# Antibody side chains at a helix and strand surface of urease subunit gamma 2

The antibody Fv covered a surface of Brucella abortus urease subunit gamma 2 where helices lie beside an exposed β-strand edge. Hydrophobic side chains line this surface, and polar and acidic residues border it.

Target sequence: MHLTPREFDKLVIHMLSDVALKRKNKGLKLNHPEAVAVLSAYVLDGAREGKTVEEVMDGARSVLKADDVMDGVPDLLPLIQVEAVFSDGSRLVSLHNPIT

Starting antibody: VH: EVQLVESGGGLVQPGGSLRLSCAASGFTFKYLTMNWVRQAPGKGLEWVGEIRAEDNSYTTHYAESVKGRFTISRDDSKNSLYLQMNSLKTEDTAVYYCARTFYYRFLGVYITIGNAPWGQGTTVTVSS VL: DIVMTQTPLSLSVTPGQPASISCKSSQSLVDENFGNYLNWVLQKPGQSPQRLIYEGTLRVSGVPDRFSGSGSGTDFTLKISRVEAEDVGVYYCMQTLDGMTFGQGTKLEIK

This is the structural model for those sequences.
Amino acid sequence: MHLTPREFDKLVIHMLSDVALKRKNKGLKLNHPEAVAVLSAYVLDGAREGKTVEEVMDGARSVLKADDVMDGVPDLLPLIQVEAVFSDGSRLVSLHNPIT
Amino acid sequence: EVQLVESGGGLVQPGGSLRLSCAASGFTFKYLTMNWVRQAPGKGLEWVGEIRAEDNSYTTHYAESVKGRFTISRDDSKNSLYLQMNSLKTEDTAVYYCARTFYYRFLGVYITIGNAPWGQGTTVTVSS
Amino acid sequence: DIVMTQTPLSLSVTPGQPASISCKSSQSLVDENFGNYLNWVLQKPGQSPQRLIYEGTLRVSGVPDRFSGSGSGTDFTLKISRVEAEDVGVYYCMQTLDGMTFGQGTKLEIK
């Protein structure tokens, strides 16, 4: 059984997101890669759950607050784009200023 | 604070060689595609080429005007970008800037960076 | 290759008056689900280039709100609502969809 490079990337995103959320729940502020992983995993899960692109984009605004991340992380992440498989095909989801 | 510092410029004769360096600090260098951009005296900005990060196997791409003569490399352990210039011509006379990409990919995710300053540049003069 | 065509190549503007610069790309710079891979860059005399606008319309932090970007697809505009003396320099549009390519530049001068 072999994972494609894309399947492997998604696995790593989910693993890093799980670690990051455990840290957040302990009160630690997330660094830049951790914030990216959490937001990306949210998009991938929303698509798998059958949400629309619009629902995922809207819901992603509530995933991380500025207080959840280290200083400067929101300013380095004004736009993140995640490709996910929705019921109507593969879509590139754009999250503008997702950490407020 | 994000900083890019170019060095290695100078005067060289046509047919000569020169190696430029760019020292990066204040960001995670190893994840980002890096670029060389140049500006001939009194002219506009011209892209020279790029080198991608490890997750794209450090692939390089070059402008047609420099292909086969210039080689871009990087050392992620030193946060450094390099431009090896061979078979230099007078039209290669320019200020050379290093620039990080204005976006990057991380595990197939695209991130656009809003604040991506340029370095100060290093001057290369190719003349007899 | 994506070709970027910029007009005008030179502007002379009275202080306090508006200015407008157009940029056209040979290919669409918009992907289906997100904004434009179009940037506006200013190079002031004797300085390195600095980015003003990214994603076609978004101002870089610290850029005055008199600068605004608009457009989508292949046609883009940079507007300066009131030109000030500090705005002199050469303005470039730049695409980042495939590599990095620049328009010819527009030199802004004060009359």

All structures and effects on binding were computed, and none was measured. Antibody residues carry the prefix HC (heavy chain) or LC (light chain), and unprefixed residues belong to the target. Numbering is sequential along each chain and follows no antibody scheme.

In the starting model, CDR-H3 made most of the contacts. HC Tyr104, HC Phe106 and HC Leu107 lay against the helices, while HC Val109 through HC Thr112 ran along the strand from Leu79 to Val82.

## The light-chain rim and the CDR-H3 tip

LC Tyr54Leu replaced a framework tyrosine that rested on Pro78. As a result, predicted affinity was lost relative to the starting design, which remained the incumbent (the best design so far). The mutant could not be placed on the target with confidence. A flat ring may have suited the proline surface better than a branched side chain did.

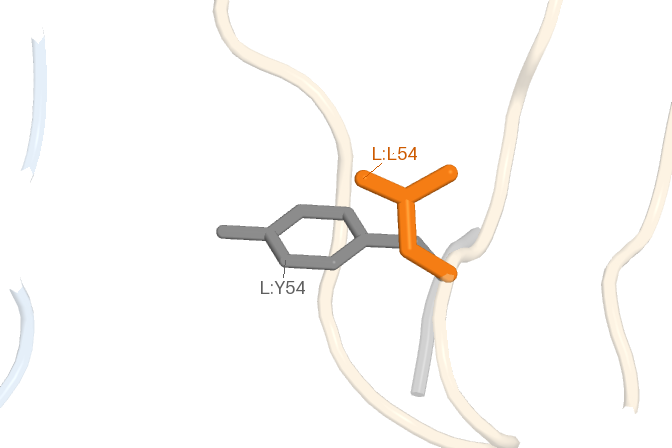
LC Tyr54Leu with the earlier binder overlaid on the new pose, old side chain gray and new orange; target residues, blue in other close-ups, are too distant to appear. Here and below, any dashes link polar atoms that lie close in one sampled model; the description keeps to bonds found in a majority of the models.

HC Gly108Lys added a long, charged side chain where glycine had only grazed Asp9. The change was predicted to be strongly affinity-reducing. No reliable pose emerged, although lysine could in principle pair with the nearby aspartate. The loop may have needed glycine's small size or its unusual backbone freedom.

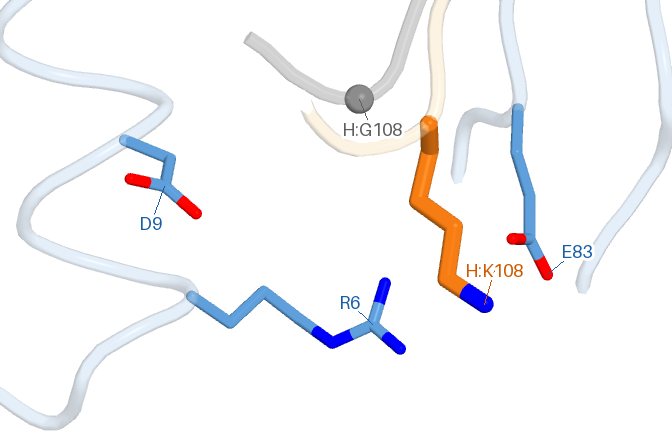
HC Gly108Lys with target Arg6, Asp9 and Glu83.

HC Leu107Ala/Thr112Ser shortened two residues: the leucine lay against Asp9, Val12 and Ile13, and the threonine both touched Leu79 and shared a backbone hydrogen bond with it. The pair had a neutral influence on modelled binding and was not kept. Both smaller residues retained those contacts. Elsewhere, gains that included a salt bridge from HC Arg100 to Asp75 may have offset losses such as the hydrogen bond from HC Tyr104 to His32.

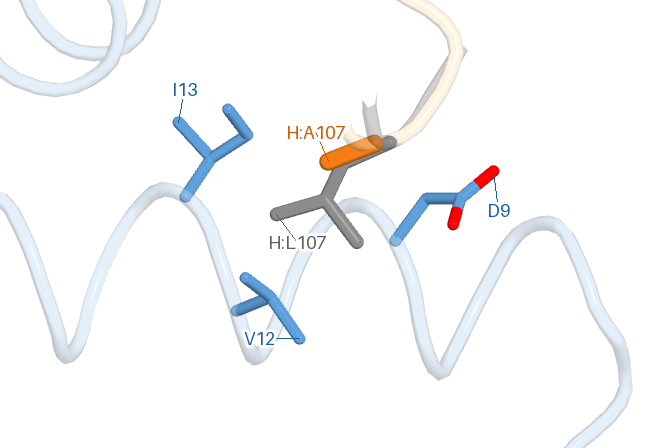
HC Leu107Ala with target Asp9, Val12 and Ile13.

HC Gly114Tyr/LC Phe34Asn altered a glycine at the fringe of Pro78 and a CDR-L1 phenylalanine that leaned on Gln81. In short, much worse binding was expected. The complex had no dependable geometry. Crowding by the tyrosine and loss of the phenylalanine ring were both plausible causes, and this mutant did not separate them.

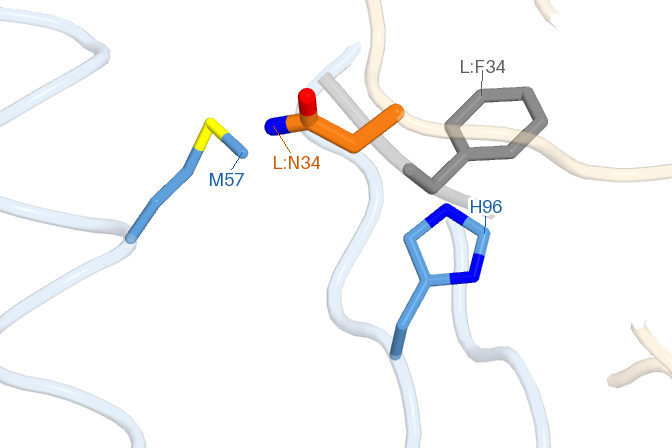
LC Phe34Asn with target Met57 and His96, the earlier binder overlaid on the new pose.

## The strand edge and its neighbours

HC Tyr110Thr changed a residue whose backbone was hydrogen-bonded to that of Gln81. The mutant was predicted to bind on par with the incumbent and was set aside. The bond persisted, suggesting that it did not depend on the ring. HC Tyr31 reached His32, HC Arg100 paired with Asp75 and LC Glu55 bonded to Gln81, but packing against Asp9, Leu16 and Pro78 was lost.

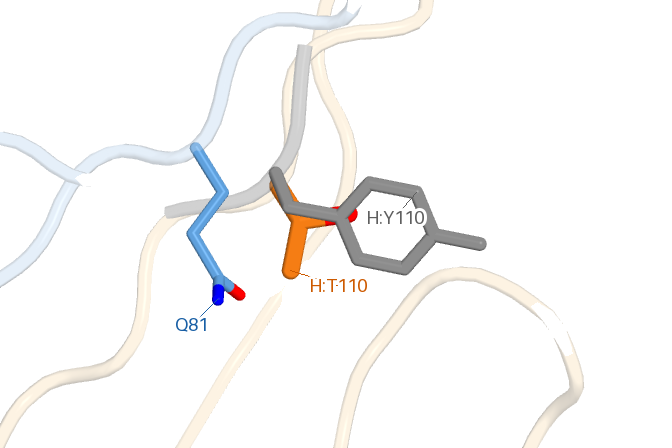
HC Tyr110Thr with target Gln81.

HC Val109Tyr/Thr112Val replaced the valine seated against Ile80 and Val82, along with the threonine paired with Leu79. As a result, a large amount of predicted affinity was lost. The mutant had no trustworthy pose, and either the added bulk or the missing threonine hydroxyl could have disturbed the strand pairing.

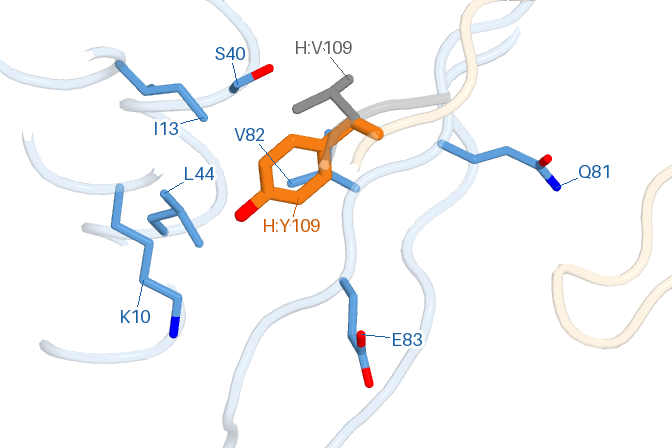
HC Val109Tyr in the double mutant, with target residues including Ile13, Ser40, Gln81 and Val82.

HC Val109Tyr was next made alone, again replacing the valine beside Ile80 and Val82. It too was computed to be strongly affinity-reducing. The pose was again uncertain, so the tyrosine was sufficient for a large loss without HC Thr112Val. The space between strand and helices probably could not accept so large a ring.

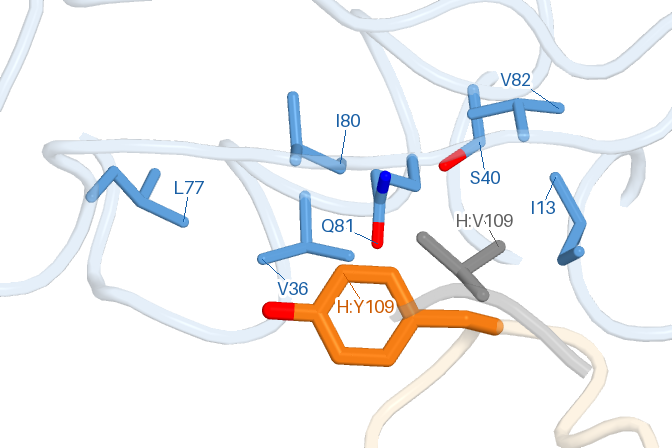
HC Val109Tyr with target residues including Ile13, Val36, Ile80 and Val82.

LC Glu55Met removed a charge from CDR-L2, where the glutamate made marginal contact with Leu79. The change neither favored nor disfavored predicted binding, and the incumbent stood. Methionine likewise only brushed Leu79, probably burying too little surface to matter. HC Val109 gained contact with Val36 and LC Leu58 with His96, while LC Tyr54 left Pro78.

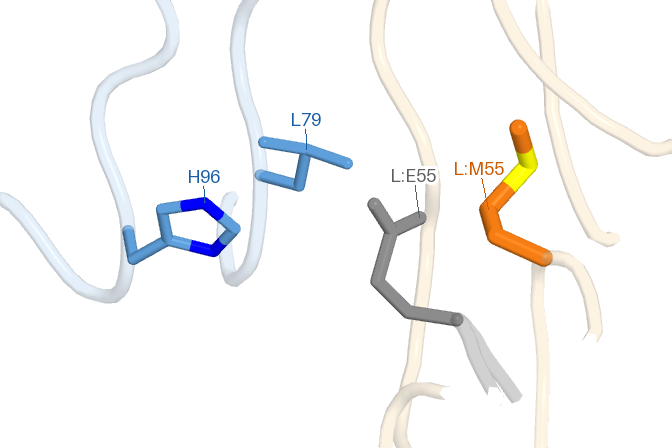
LC Glu55Met with target Leu79 and His96.

LC Phe34Leu exchanged the ring on Gln81 for an aliphatic side chain. The prediction, in brief, was worse binding. The antibody shifted, bringing the leucine against Ser90 and Arg91, separating HC Phe106 from Leu16 and placing HC Arg105 near the like-charged Arg6. Hydrophobicity alone seemed insufficient here, and the ring may have helped to orient the antibody.

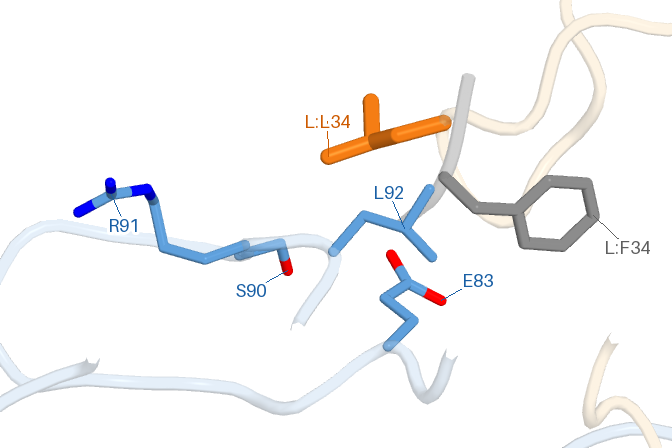
LC Phe34Leu with target Glu83, Ser90, Arg91 and Leu92, the earlier binder overlaid on the new pose.

HC Tyr110Arg put a positive charge on the residue whose backbone paired with Gln81. The mutant was predicted to bind more tightly than the incumbent and replaced it. The backbone bond remained, HC Tyr31 met His32, HC Arg100 formed a salt bridge with Asp75, and LC Tyr54 lost Pro78. Those shifts had also accompanied the neutral threonine change, so they did not explain the gain by themselves. Arginine's long polar side chain may have suited the area around Gln81 while preserving the helix contacts that were lost with threonine.

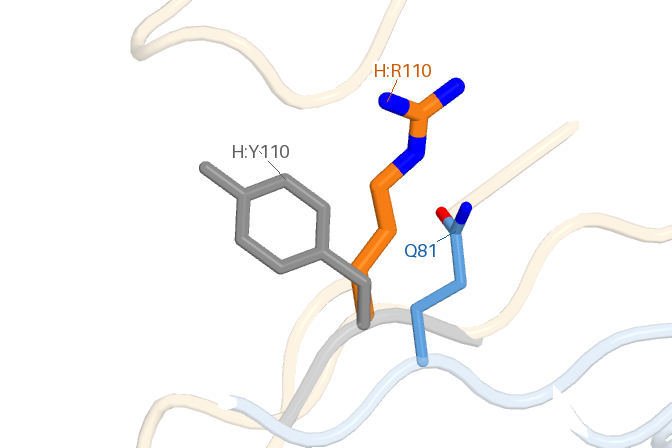
HC Tyr110Arg with target Gln81.

## The helical patch

HC Leu107Pro, made on the incumbent carrying HC Arg110, replaced the leucine covering Asp9, Val12 and Ile13. Predicted affinity fell sharply as a result. No well-defined complex was obtained. Proline restricts the backbone and lacks an amide hydrogen, so it may have distorted the loop tip.

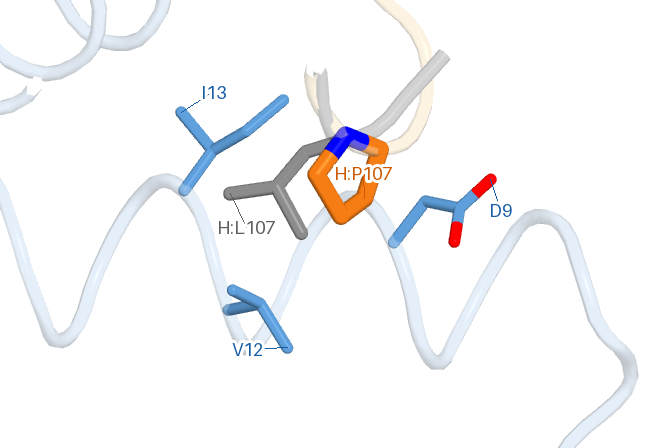
HC Leu107Pro with target Asp9, Val12 and Ile13.

HC Phe102Tyr/Leu107Pro combined the same replacement of that leucine with a change at a phenylalanine that had no consistent target contact. The pair was modelled as probably affinity-reducing. Proline touched only Asp9, and both the HC Arg100 salt bridge and the HC Tyr104 hydrogen bond disappeared. Uncovering Val12 and Ile13 was a likely cost. HC Tyr102 made no lasting contact, leaving unexplained why this result was milder than with proline alone.

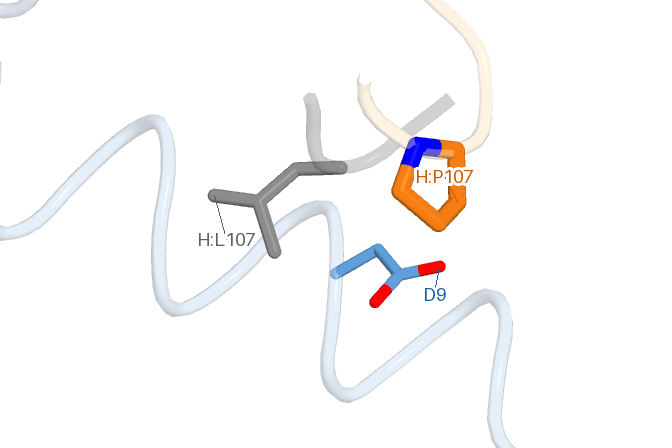
HC Leu107Pro in the double mutant with target Asp9, the earlier binder overlaid on the new pose.

HC Leu107Lys introduced a charge at the same contact with Asp9, Val12 and Ile13. This change disfavored binding in the model. Lysine still lay against these residues but formed no salt bridge with Asp9. HC Phe106 lost Pro33 and Val36, and HC Arg100 lost Asp75, suggesting that a charge on this largely nonpolar patch unsettled the rest of the loop.

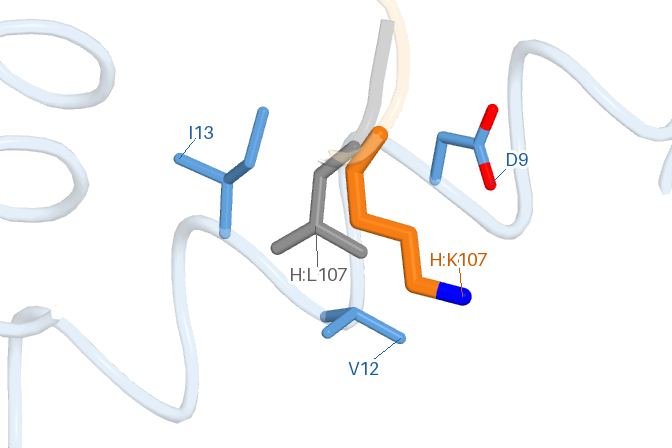
HC Leu107Lys with target Asp9, Val12 and Ile13.

## The CDR-H3 base and CDR-H1

HC Thr112Phe/Asn115Tyr placed rings at the threonine paired with Leu79 and at an asparagine that skimmed Asp75. Put briefly, far worse binding was predicted. The antibody found no convincing position. One or both rings may have crowded the end of the strand pairing, but neither was tested alone.

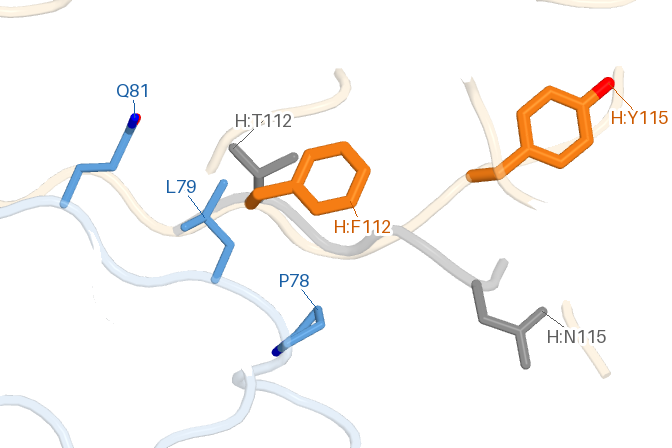
HC Thr112Phe/Asn115Tyr with target Pro78, Leu79 and Gln81.

HC Gly114Phe enlarged the glycine that scarcely reached Pro78. The mutant was expected to bind about as well as the incumbent and was not retained. The ring settled on Pro78, HC Val109 reached Val36, and HC Asn115 hydrogen-bonded to Asp75, so added contacts did not guarantee a gain. Tolerance of this ring cast some suspicion on LC Phe34Asn in the earlier double mutant, although that mutant had carried tyrosine here.

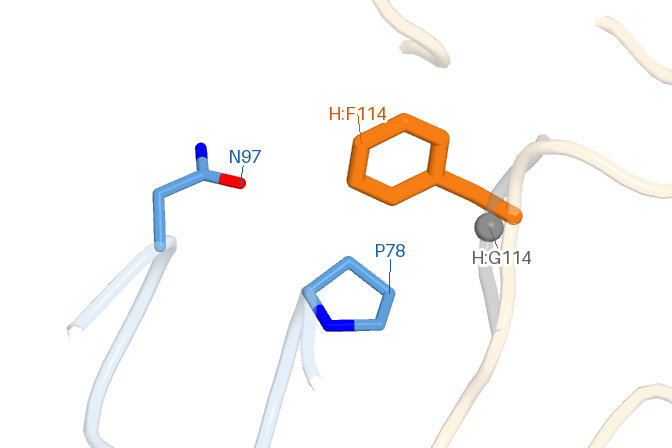
HC Gly114Phe with target Pro78 and Asn97.

HC Tyr31Trp enlarged a CDR-H1 ring that sat against His32 and Pro33. Computed affinity was lost as a result. Tryptophan kept only a glancing contact with Pro33, HC Tyr104 left His32, and the HC Arg100 salt bridge broke. LC Glu32 also approached the like-charged Glu83. The larger ring probably fitted poorly and displaced its neighbours.

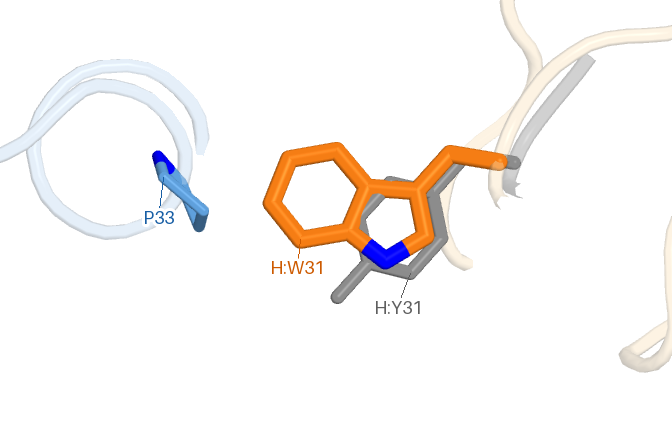
HC Tyr31Trp with target Pro33, the earlier binder overlaid on the new pose.

## Side chains across the strand and helices

HC Arg105Lys/Thr112Ser changed an arginine with no stable target contact and the threonine paired with Leu79. The pair was predicted to be slightly affinity-enhancing, and both changes were carried forward. Lysine also lacked a stable contact, while serine kept the backbone bond and the packing with Leu79. The contacts did not explain the gain, and neither change could be credited alone.

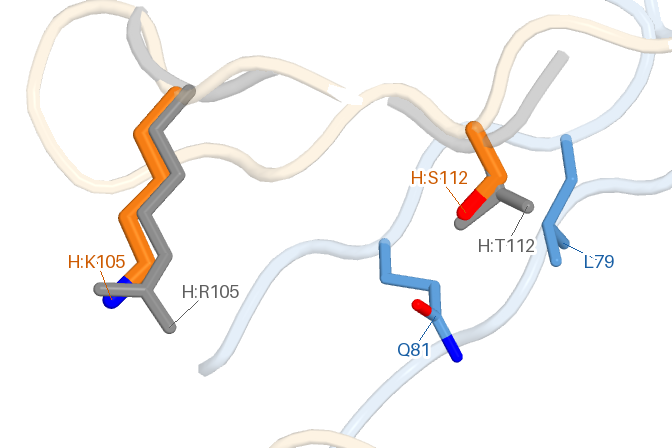
HC Arg105Lys/Thr112Ser with target Leu79 and Gln81.

HC Ile111Val shortened a side chain lodged against Val36 and Leu77. The change slightly favored modelled binding, and this mutant became the incumbent. Valine contacted Leu77 and Ile80, and LC Glu55 came to rest on Leu79. The smaller β-branched residue may have let the loop sit closer to the strand.

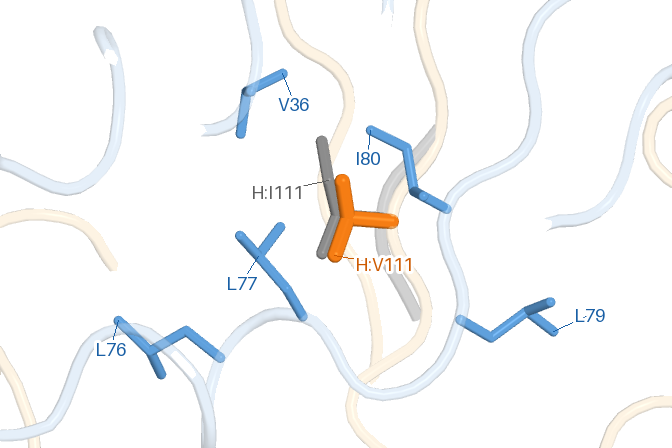
HC Ile111Val with target Val36, Leu76, Leu77, Leu79 and Ile80.

HC Leu107Ala/LC Phe34Tyr trimmed the leucine on Asp9, Val12 and Ile13 and added a hydroxyl to the ring that now touched Gln81 and Leu92. In short, worse binding was predicted, and the incumbent stood. Alanine kept the leucine's partners, but tyrosine retained only Leu92. Among other rearrangements, HC Phe106 moved from Pro33 and Val36 to Val12, perhaps filling space the leucine had vacated. Alanine had been tolerated in an earlier pair, so blame could not be assigned to it alone.

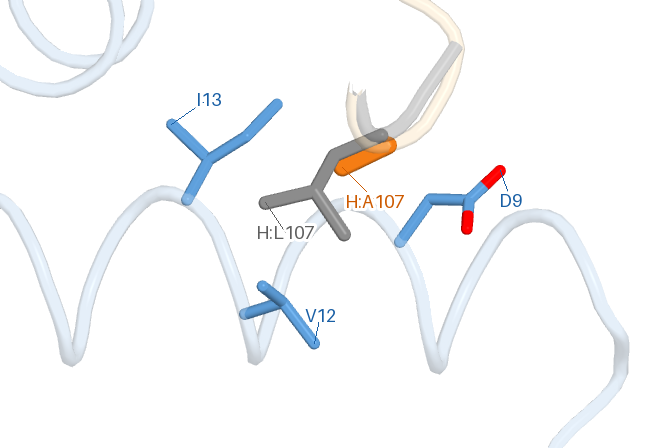
HC Leu107Ala with target Asp9, Val12 and Ile13.

## The assembled interface

The best design carried HC Arg105Lys/Tyr110Arg/Ile111Val/Thr112Ser and an unchanged light chain. It was predicted to bind far better than the starting antibody, with moderate confidence in the modelled interface. In that model, HC Arg110 made a further hydrogen bond to Gln81 besides the backbone pairing.

Final antibody: VH: EVQLVESGGGLVQPGGSLRLSCAASGFTFKYLTMNWVRQAPGKGLEWVGEIRAEDNSYTTHYAESVKGRFTISRDDSKNSLYLQMNSLKTEDTAVYYCARTFYYKFLGVRVSIGNAPWGQGTTVTVSS VL: DIVMTQTPLSLSVTPGQPASISCKSSQSLVDENFGNYLNWVLQKPGQSPQRLIYEGTLRVSGVPDRFSGSGSGTDFTLKISRVEAEDVGVYYCMQTLDGMTFGQGTKLEIK

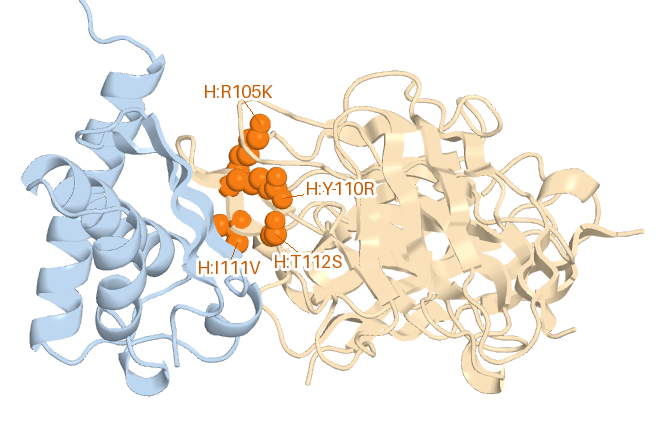
The whole final complex, with the target pale blue, the antibody pale orange and side chains that differ from the start as orange spheres.

The predictions favored a CDR-H3 that paired its backbone with Leu79 and Gln81 and turned compact hydrophobic side chains toward Leu77, Ile80 and Val82. Valine suited HC positions 109 and 111, and a small serine or threonine suited HC position 112. At HC position 110, arginine did better than tyrosine or threonine. On the helices, the favored arrangement had HC Leu107 over Val12 and Ile13, HC Phe106 against Leu16, Pro33 and Val36, and HC Tyr31 and HC Tyr104 at His32. The salt bridge from HC Arg100 to Asp75 and the rings of LC Phe34 and LC Tyr54 completed the rim.

The predictions argued against tyrosine at HC position 109, tryptophan at HC position 31, and rings at HC positions 112 and 115 together. They also disfavored proline or lysine at HC position 107, lysine in place of HC Gly108, and leucine in place of either light-chain ring. Overall, they favored modestly sized side chains facing into the strand contact, and no newly introduced aromatic ring improved the design.